# Side-chain requirements for a nanobody against a Clostridium NUDIX protein

The site on this Clostridium NUDIX domain-containing protein mixes nonpolar side chains with acidic and basic ones. A binder must cover the former while compensating any polar group that it deprives of water. All structures and binding outcomes here are computational estimates, and none has been measured.

Target sequence: MAKRRSKEVRVLSKLRARAIIPYEECILLIHRIREEQGAKLDYYVFPGGGVEDGENEEQCVIREVYEELGIDIKVCREIYRLRNNGEVEIFFLAEYIGGEIGTGNGAEFLCKDNGVYIPTIVPINKLKDIPLIDVVRDTLVSDLYRYKRFDCIKKREL

Starting nanobody: QVQLQESGGGLVQPGGSLRLSCAASGFTFSNVYFGWFRQAPGKEREFVAASFSNSRPKNYADSVKGRFTISTDNAKNTVYLQMNSLNSGDTAVYYCAATSLEEVSRGSRSLFAYWGQGTQVTVSS

The predicted pose of the binder on its target:
Amino acid sequence: MAKRRSKEVRVLSKLRARAIIPYEECILLIHRIREEQGAKLDYYVFPGGGVEDGENEEQCVIREVYEELGIDIKVCREIYRLRNNGEVEIFFLAEYIGGEIGTGNGAEFLCKDNGVYIPTIVPINKLKDIPLIDVVRDTLVSDLYRYKRFDCIKKREL
Amino acid sequence: QVQLQESGGGLVQPGGSLRLSCAASGFTFSNVYFGWFRQAPGKEREFVAASFSNSRPKNYADSVKGRFTISTDNAKNTVYLQMNSLNSGDTAVYYCAATSLEEVSRGSRSLFAYWGQGTQVTVSS
């Protein structure tokens, strides 16, 4: 059992923030390629990361998007909130307002300790064809079908 | 709570076969990525095979390619490792490991978030 001392302490939440960034008929994602001892995984994530000391969730996602994509965004509003194992992940609808998208054509990528980050522009009609966190992807596709526009999507807990 | 439980290990003669099973519980399997690893005494843990539960790209270590086959049964939440043509170099504790798109999207440093307890395979004449 988690060892520990006091038993009724809930596992402390770790807070993460992600951006859903429309770009024409596409969205901006990060293509991840990771390898551990020969096991290789190729998947996509929404840009974002963990909230650090001294910042709030919106500041986090602005910082992370700049680090990962090289762009400035305006955070519009939270549209999804995902809870898992005491962690909370907030998905903000965000507007691309400036900067040059990372590689500009998908050819450049960042290398970090835990693998490769490749800025990628993905057509909305191809989202079902890629390995992307499916609860968020499928909800987004369904909401776009229902509400027709990103700015009309209603906030959901997932 | 996610749990992985291996079974099917044992003693086998060189040239023989074993089938390992790993029963998984506690998470959604639509996006699960499974791996098999092994560790012989005094050695570092090494990769054996990996696969998504819902797709066909499978990856094998060179030392087992053509002899071992990873497979899944999503209805039973189970991943298998069929091991044929076993030799003494295959003696190890075999571990099942898993992750998901949810876990890797959180950016954990280790690719595999969940590990089983291991099952011993011994190849001995």
């Amino acid at each position: 059992m988690a060892k520990r001392r006091s038993k009724e302490v809930r596992v402390l939440s770790k807070l993460r923030a992600r951006a859903i960034i429309p770009y024409e008929e596409c969205i901006l994602l990060i293509h991840r390629i990771r390898e551990e001892q020969g096991a290789k995984l190729d998947y996509y994530v929404f840009p974002g990361g963990g909230v650090e000391d001294g910042e709030n969730e919106e500041q986090c996602v602005i910082r992370e998007v700049y680090e990962e994509l090289g762009i400035d965004i305006k955070v519009c509003r939270e549209i999804y909130r995902l809870r898992n194992n005491g962690e909370v992940e907030i998905f903000f609808l965000a507007e691309y307002i400036g900067g040059e998208i990372g590689t500009g054509n998908g050819a450049e990528f960042l290398c970090k300790d835990n693998g490769v980050y490749i800025p990628t522009i993905v057509p909305i009609n191809k989202l079902k064809d890629i390995p992307l966190i499916d609860v968020v992807r499928d909800t987004l596709v369904s909401d776009l079908y229902r509400y027709k526009r990103f700015d009309c999507i209603k906030k959901r807990e997932l | 709570q996610v749990q992985l439980q291996e079974s099917g290990g044992g003693l086998v003669q060189p040239g023989g076969s074993l089938r390992l099973s790993c029963a998984a519980s506690g998470f959604t399997f639509s996006n699960v990525y499974f791996g098999w690893f092994r560790q012989a005494p005094g050695k570092e843990r090494e990769f054996v095979a990996a696969s998504f539960s819902n797709s066909r790209p499978k990856n094998y270590a060179d030392s087992v390619k053509g002899r071992f086959t990873i497979s899944t049964d999503n209805a039973k939440n189970t991943v298998y490792l069929q091991m044929n043509s076993l030799n003494s170099g295959d003696t190890a504790v075999y571990y099942c490991a898993a992750t998901s798109l949810e876990e890797v999207s959180r950016g954990s440093r280790s690719l595999f978030a969940y590990w089983g307890q291991g099952t011993q395979v011994t190849v001995s004449s």

Residues are numbered sequentially along each chain, without antibody conventions. Each candidate is compared with the template, the best design so far, beginning with the starting nanobody.

(1) With tryptophan in place of Leu111 and isoleucine in place of Tyr114, both in the binder's CDR3 loop, predicted affinity falls sharply. Leu111 lies against target Arg34, Glu36, Ala39 and Leu41, whereas Tyr114 only grazes target Asn85. The bulky indole may not fit, but the candidate cannot be placed reliably and neither edit is tested alone.

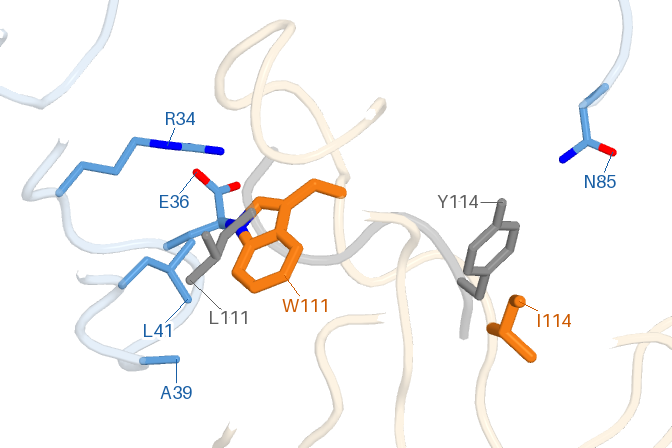
Tryptophan in place of Leu111 and isoleucine in place of Tyr114, with old side chains gray, new ones orange, and target Arg34, Glu36, Leu41 and Asn85 blue. In every panel, a dashed line is a polar contact in that particular model; the text goes by what most predictions agree on, which may be fewer bonds.

(2) Alanine in place of Ser108, in CDR3, leaves predicted affinity essentially unchanged. Both residues hydrogen-bond to target Arg34 through their backbone, so the hydroxyl appears dispensable. The template is retained.

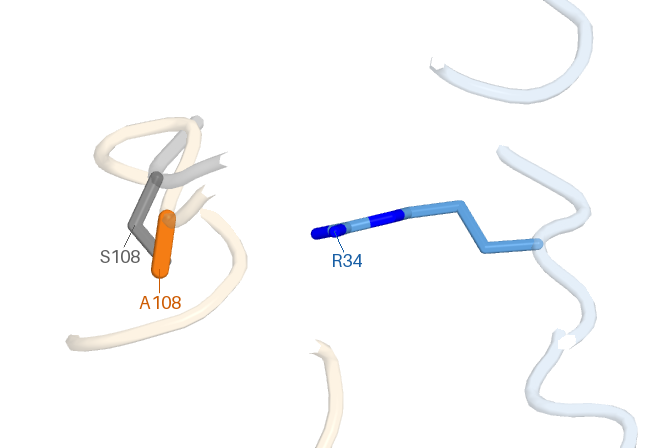
Alanine in place of Ser108, beside target Arg34.

(3) A candidate with leucine in place of Asn31 (CDR1), methionine in place of Ser105 and serine in place of Phe112 (both CDR3) is predicted to bind more weakly. Positions 31 and 112 lose their packing against target Asp134 and Ala39, respectively. Met105 trades a backbone hydrogen bond to target Arg18 for contact with target Leu82. The binder also shifts, obscuring each edit's share.

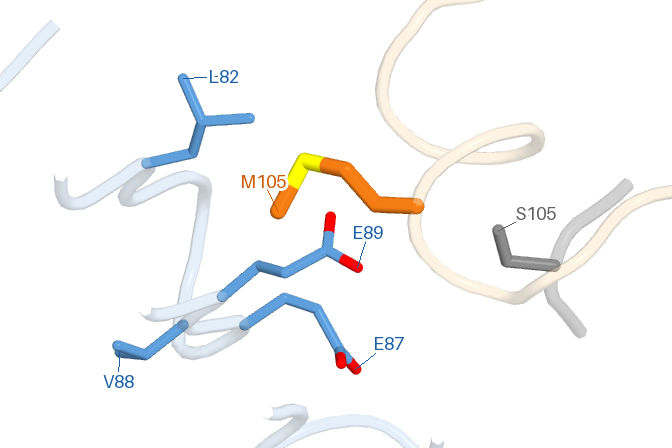
Methionine in place of Ser105 near target Leu82 and Glu87, with the old binder overlaid on the new pose.

(4) Glutamate in place of Tyr33 (CDR1), tyrosine in place of Glu103 (CDR3) and arginine in place of Ser105 make predicted affinity fall steeply. In the template, Tyr33 rests on target Leu41 and hydrogen-bonds to the backbone of target Lys40. A carboxylate would plausibly suit that leucine poorly, but no dependable model of the complex emerges to check this.

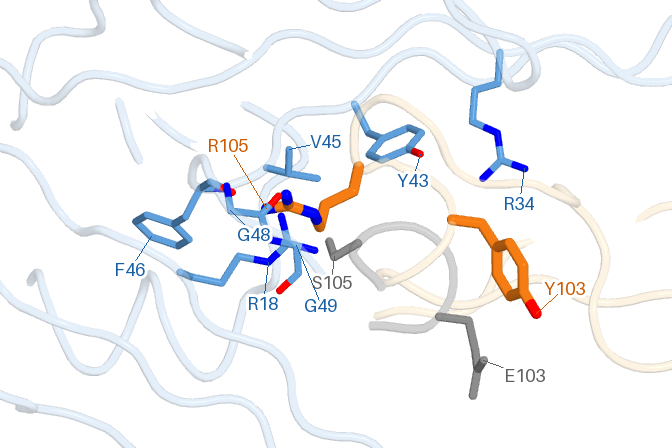
Arginine in place of Ser105 and tyrosine in place of Glu103, overlaid on the earlier pose near target Arg18, Arg34 and Tyr43.

(5) With isoleucine in place of Leu101 and tyrosine in place of both Arg109 and Phe112, all in CDR3, predicted affinity falls. Ile101 keeps target Leu132 and Ile133 but loses Tyr43 and Pro131, and Tyr109 lacks the backbone hydrogen bond to target Arg34. Isoleucine's branching may fit this patch less well, although the binder moves as a whole.

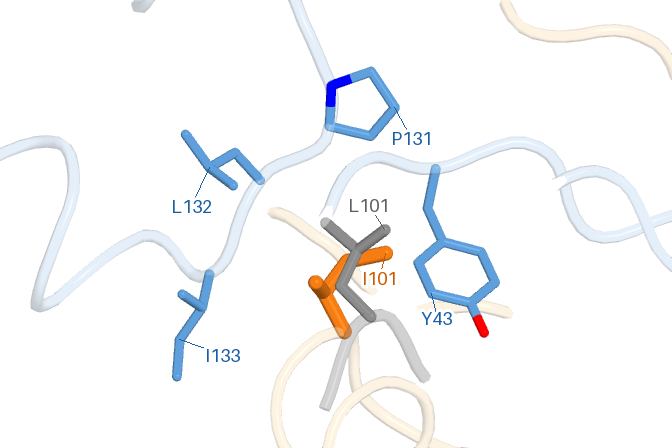
Isoleucine in place of Leu101, with target Tyr43, Pro131, Leu132 and Ile133.

(6) Serine in place of Asn31, phenylalanine in place of Tyr33 and leucine in place of Ala113 (CDR3) give a candidate predicted to bind more tightly. Ser31 makes a backbone hydrogen bond to target Asp134. Phe33 stays on target Leu41 while giving up the bond to Lys40, and Leu113 makes no persistent contact. Elsewhere, binder Arg56 gains a salt bridge to target Asp42. No single edit can be credited, and all three enter the template.

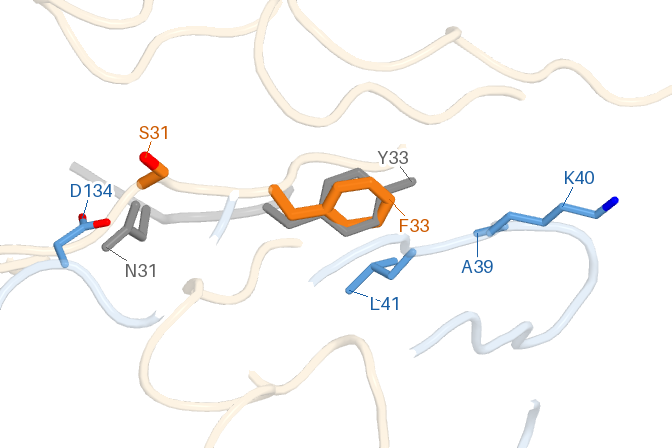
Phenylalanine in place of Tyr33 and serine in place of Asn31, with target Lys40, Leu41 and Asp134.

(7) Asparagine in place of Val104, in CDR3, causes a large fall in predicted affinity. Valine sits against target Tyr43 and bonds to it through the backbone. Asparagine instead hydrogen-bonds to target Arg34, and the displaced binder loses the Ser31 bond and Arg56 salt bridge. A polar amide seems a poor substitute for compact hydrocarbon beside this ring.

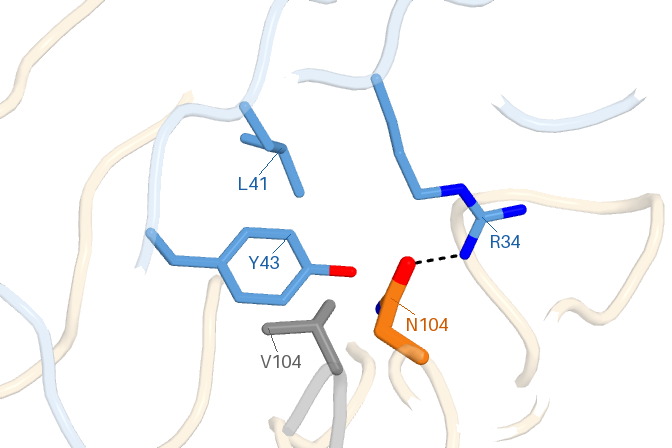
Asparagine in place of Val104, with target Arg34, Leu41 and Tyr43.

(8) With aspartate in place of Gly107, in CDR3, predicted affinity holds about level. Glycine has no regular partner, while aspartate forms salt bridges with target Arg18 and Arg32. The cost of dehydrating these charges, or of losing glycine's flexibility, may cancel the attraction. The edit is not kept.

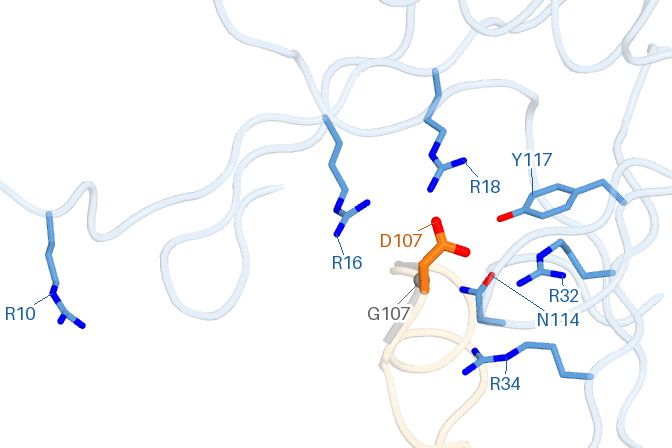
Aspartate in place of Gly107, with target Arg16, Arg18, Arg32 and Arg34.

(9) A candidate carrying threonine in place of Phe33 and glycine in place of Ser108 is predicted to bind far more weakly. Thr33 no longer reaches target Leu41, while Gly108 preserves the backbone bond to target Arg34. The Ser31 bond and Arg56 salt bridge also disappear. Loss of the ring is a likely cause, though glycine could loosen CDR3 too.

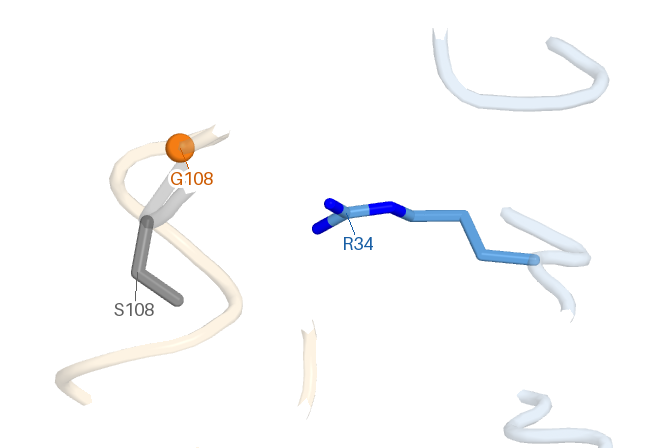
Glycine in place of Ser108, beside target Arg34.

(10) With tyrosine in place of Phe29, in CDR1, predicted affinity rises. Phenylalanine merely brushes target Asp134, but tyrosine settles against Asp134 and Val135 and hydrogen-bonds to Asp138 in this helical part of the target. The added hydroxyl probably anchors the ring by donating to that carboxylate. Tyr29 joins the template.

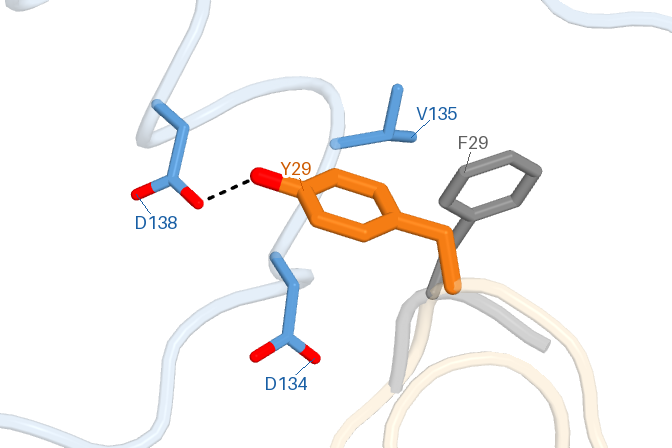
Tyrosine in place of Phe29, with target Asp134, Val135 and Asp138.

(11) Asparagine in place of Tyr29 and valine in place of Phe33 yield a candidate predicted to bind more weakly. Val33 still meets target Leu41, but Asn29 loses hold of the target helix. Asparagine can donate hydrogen bonds, yet it appears too short to do so here.

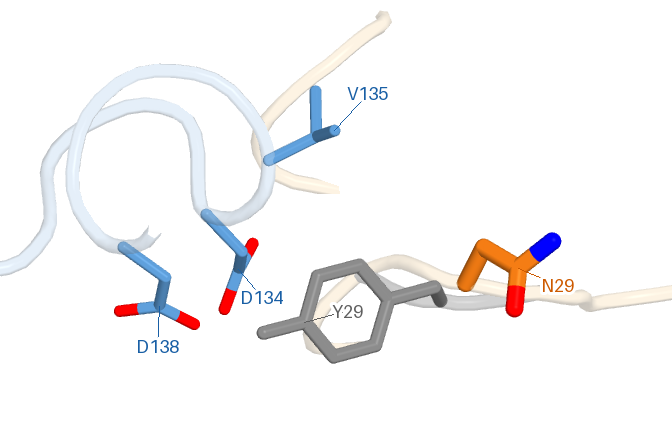
Asparagine in place of Tyr29, with target Asp134, Val135 and Asp138.

(12) Phenylalanine in place of Leu101 makes predicted affinity fall sharply. The ring retains target Tyr43 and Ile133 but loses Pro131 and Leu132. The binder repositions, breaking the hydrogen bonds from its Ser30 and Ser31 to target Asp134. Since leucine and phenylalanine are both nonpolar, shape is the likely difficulty.

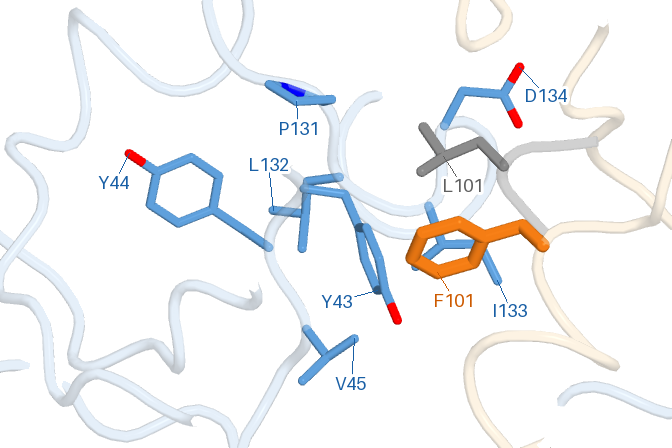
Phenylalanine in place of Leu101, with target Tyr43, Pro131, Leu132 and Ile133.

(13) With glycine in place of Pro57 (CDR2) and valine in place of Thr99 (CDR3), the candidate is predicted to bind more tightly. Neither position consistently touches the target before or after, so direct contacts do not explain the gain. Binder Arg56 leaves target Asp42 and Pro131 and hydrogen-bonds to the backbone of target Asp129, perhaps freed by removal of the adjacent proline. Both edits are carried forward.

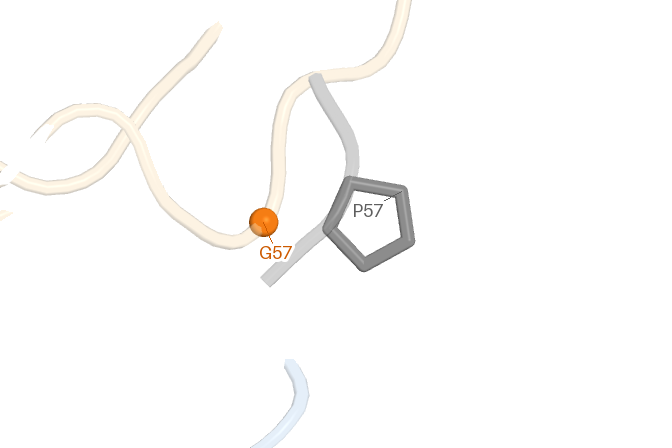
Glycine in place of Pro57, with no target residue near enough to draw.

(14) Threonine in place of Glu102, glutamate in place of Arg106 and alanine in place of Leu111, all in CDR3, bring a steep fall in predicted affinity. Thr102 loses the hydrogen bond to target Asn84. Glu106 forfeits the salt bridge to target Glu87 and, in a shifted pose, approaches the like charge of target Glu64. Ala111 retains only target Glu36. Any of these changes could contribute.

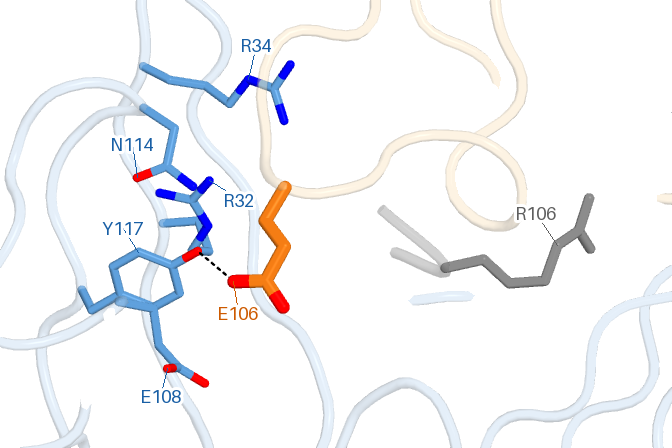
Glutamate in place of Arg106 near target Arg32 and Arg34, with the old binder overlaid on the new pose.

(15) With tyrosine in place of Phe33 and isoleucine in place of both Leu101 and Ser108, predicted affinity falls. Tyr33 regains its bond to the backbone of target Lys40, and Ile108 keeps its backbone bond to target Arg34. Ile101 misses target Leu132, again suggesting a poorer fit than leucine, although this edit is not isolated.

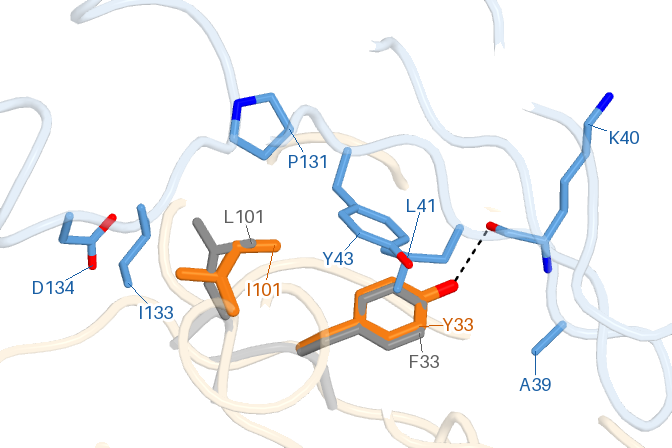
Isoleucine in place of Leu101 and tyrosine in place of Phe33, with target Lys40, Leu41, Tyr43 and Ile133.

(16) A candidate with methionine in place of Ser30 (CDR1), isoleucine in place of Arg109 and asparagine in place of Leu111 is predicted to bind more weakly. Position 30 remains peripheral, while Ile109 loses the backbone bond to target Arg34. Asn111 only skims target Glu36, where leucine covers target Arg34, Glu35, Glu36 and Leu41. Together these changes probably loosen CDR3 from the target strands.

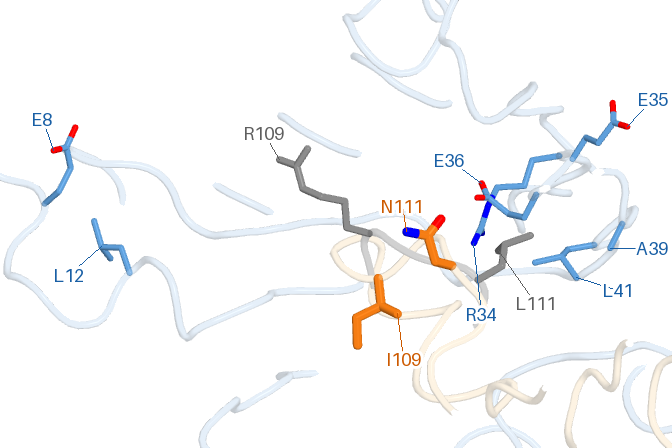
Asparagine in place of Leu111 and isoleucine in place of Arg109, with target Arg34, Glu35, Glu36 and Leu41.

The best design is candidate 13, which is predicted to bind far more tightly than the starting nanobody and has a confidently modelled interface. Its accumulated edits are Tyr29, Ser31, Phe33, Gly57, Val99 and Leu113.

Final sequence: QVQLQESGGGLVQPGGSLRLSCAASGFTYSSVFFGWFRQAPGKEREFVAASFSNSRGKNYADSVKGRFTISTDNAKNTVYLQMNSLNSGDTAVYYCAAVSLEEVSRGSRSLFLYWGQGTQVTVSS

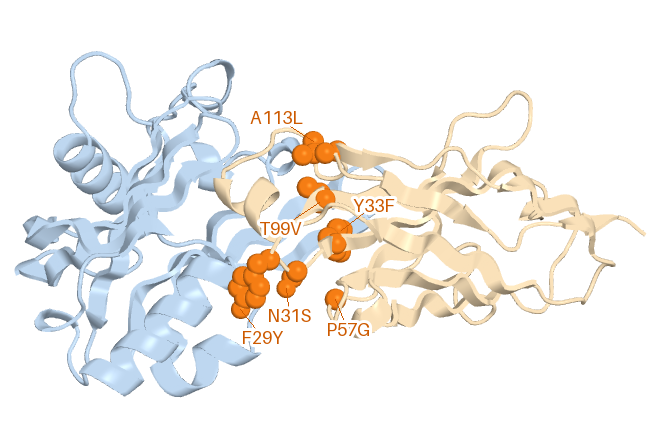
The final complex, with the target pale blue, the binder pale orange and side chains that differ from the start as orange spheres.

The predictions favor a binder with a closely fitted nonpolar core. This means leucine at 101 against target Tyr43 and Pro131 to Ile133, and valine at 104 against target Leu41 and Tyr43. On the weaker evidence of combined edits, they also favor an aromatic ring at 33 over target Leu41 and leucine at 111 along target Arg34 to Glu36.

Around that core, they favor tyrosine at 29 to reach target Asp138. Less directly, they support keeping binder Glu102 and Arg106 paired with target Asn84 and Glu87, and preserving the CDR3 backbone bonds to target Arg16, Arg18 and Arg34. They disfavor phenylalanine at 101 and asparagine at 104, and probably also isoleucine at 101, smaller residues at 33 or 111, and charge reversal at 106. An added salt bridge, as at 107, does not by itself ensure higher predicted affinity.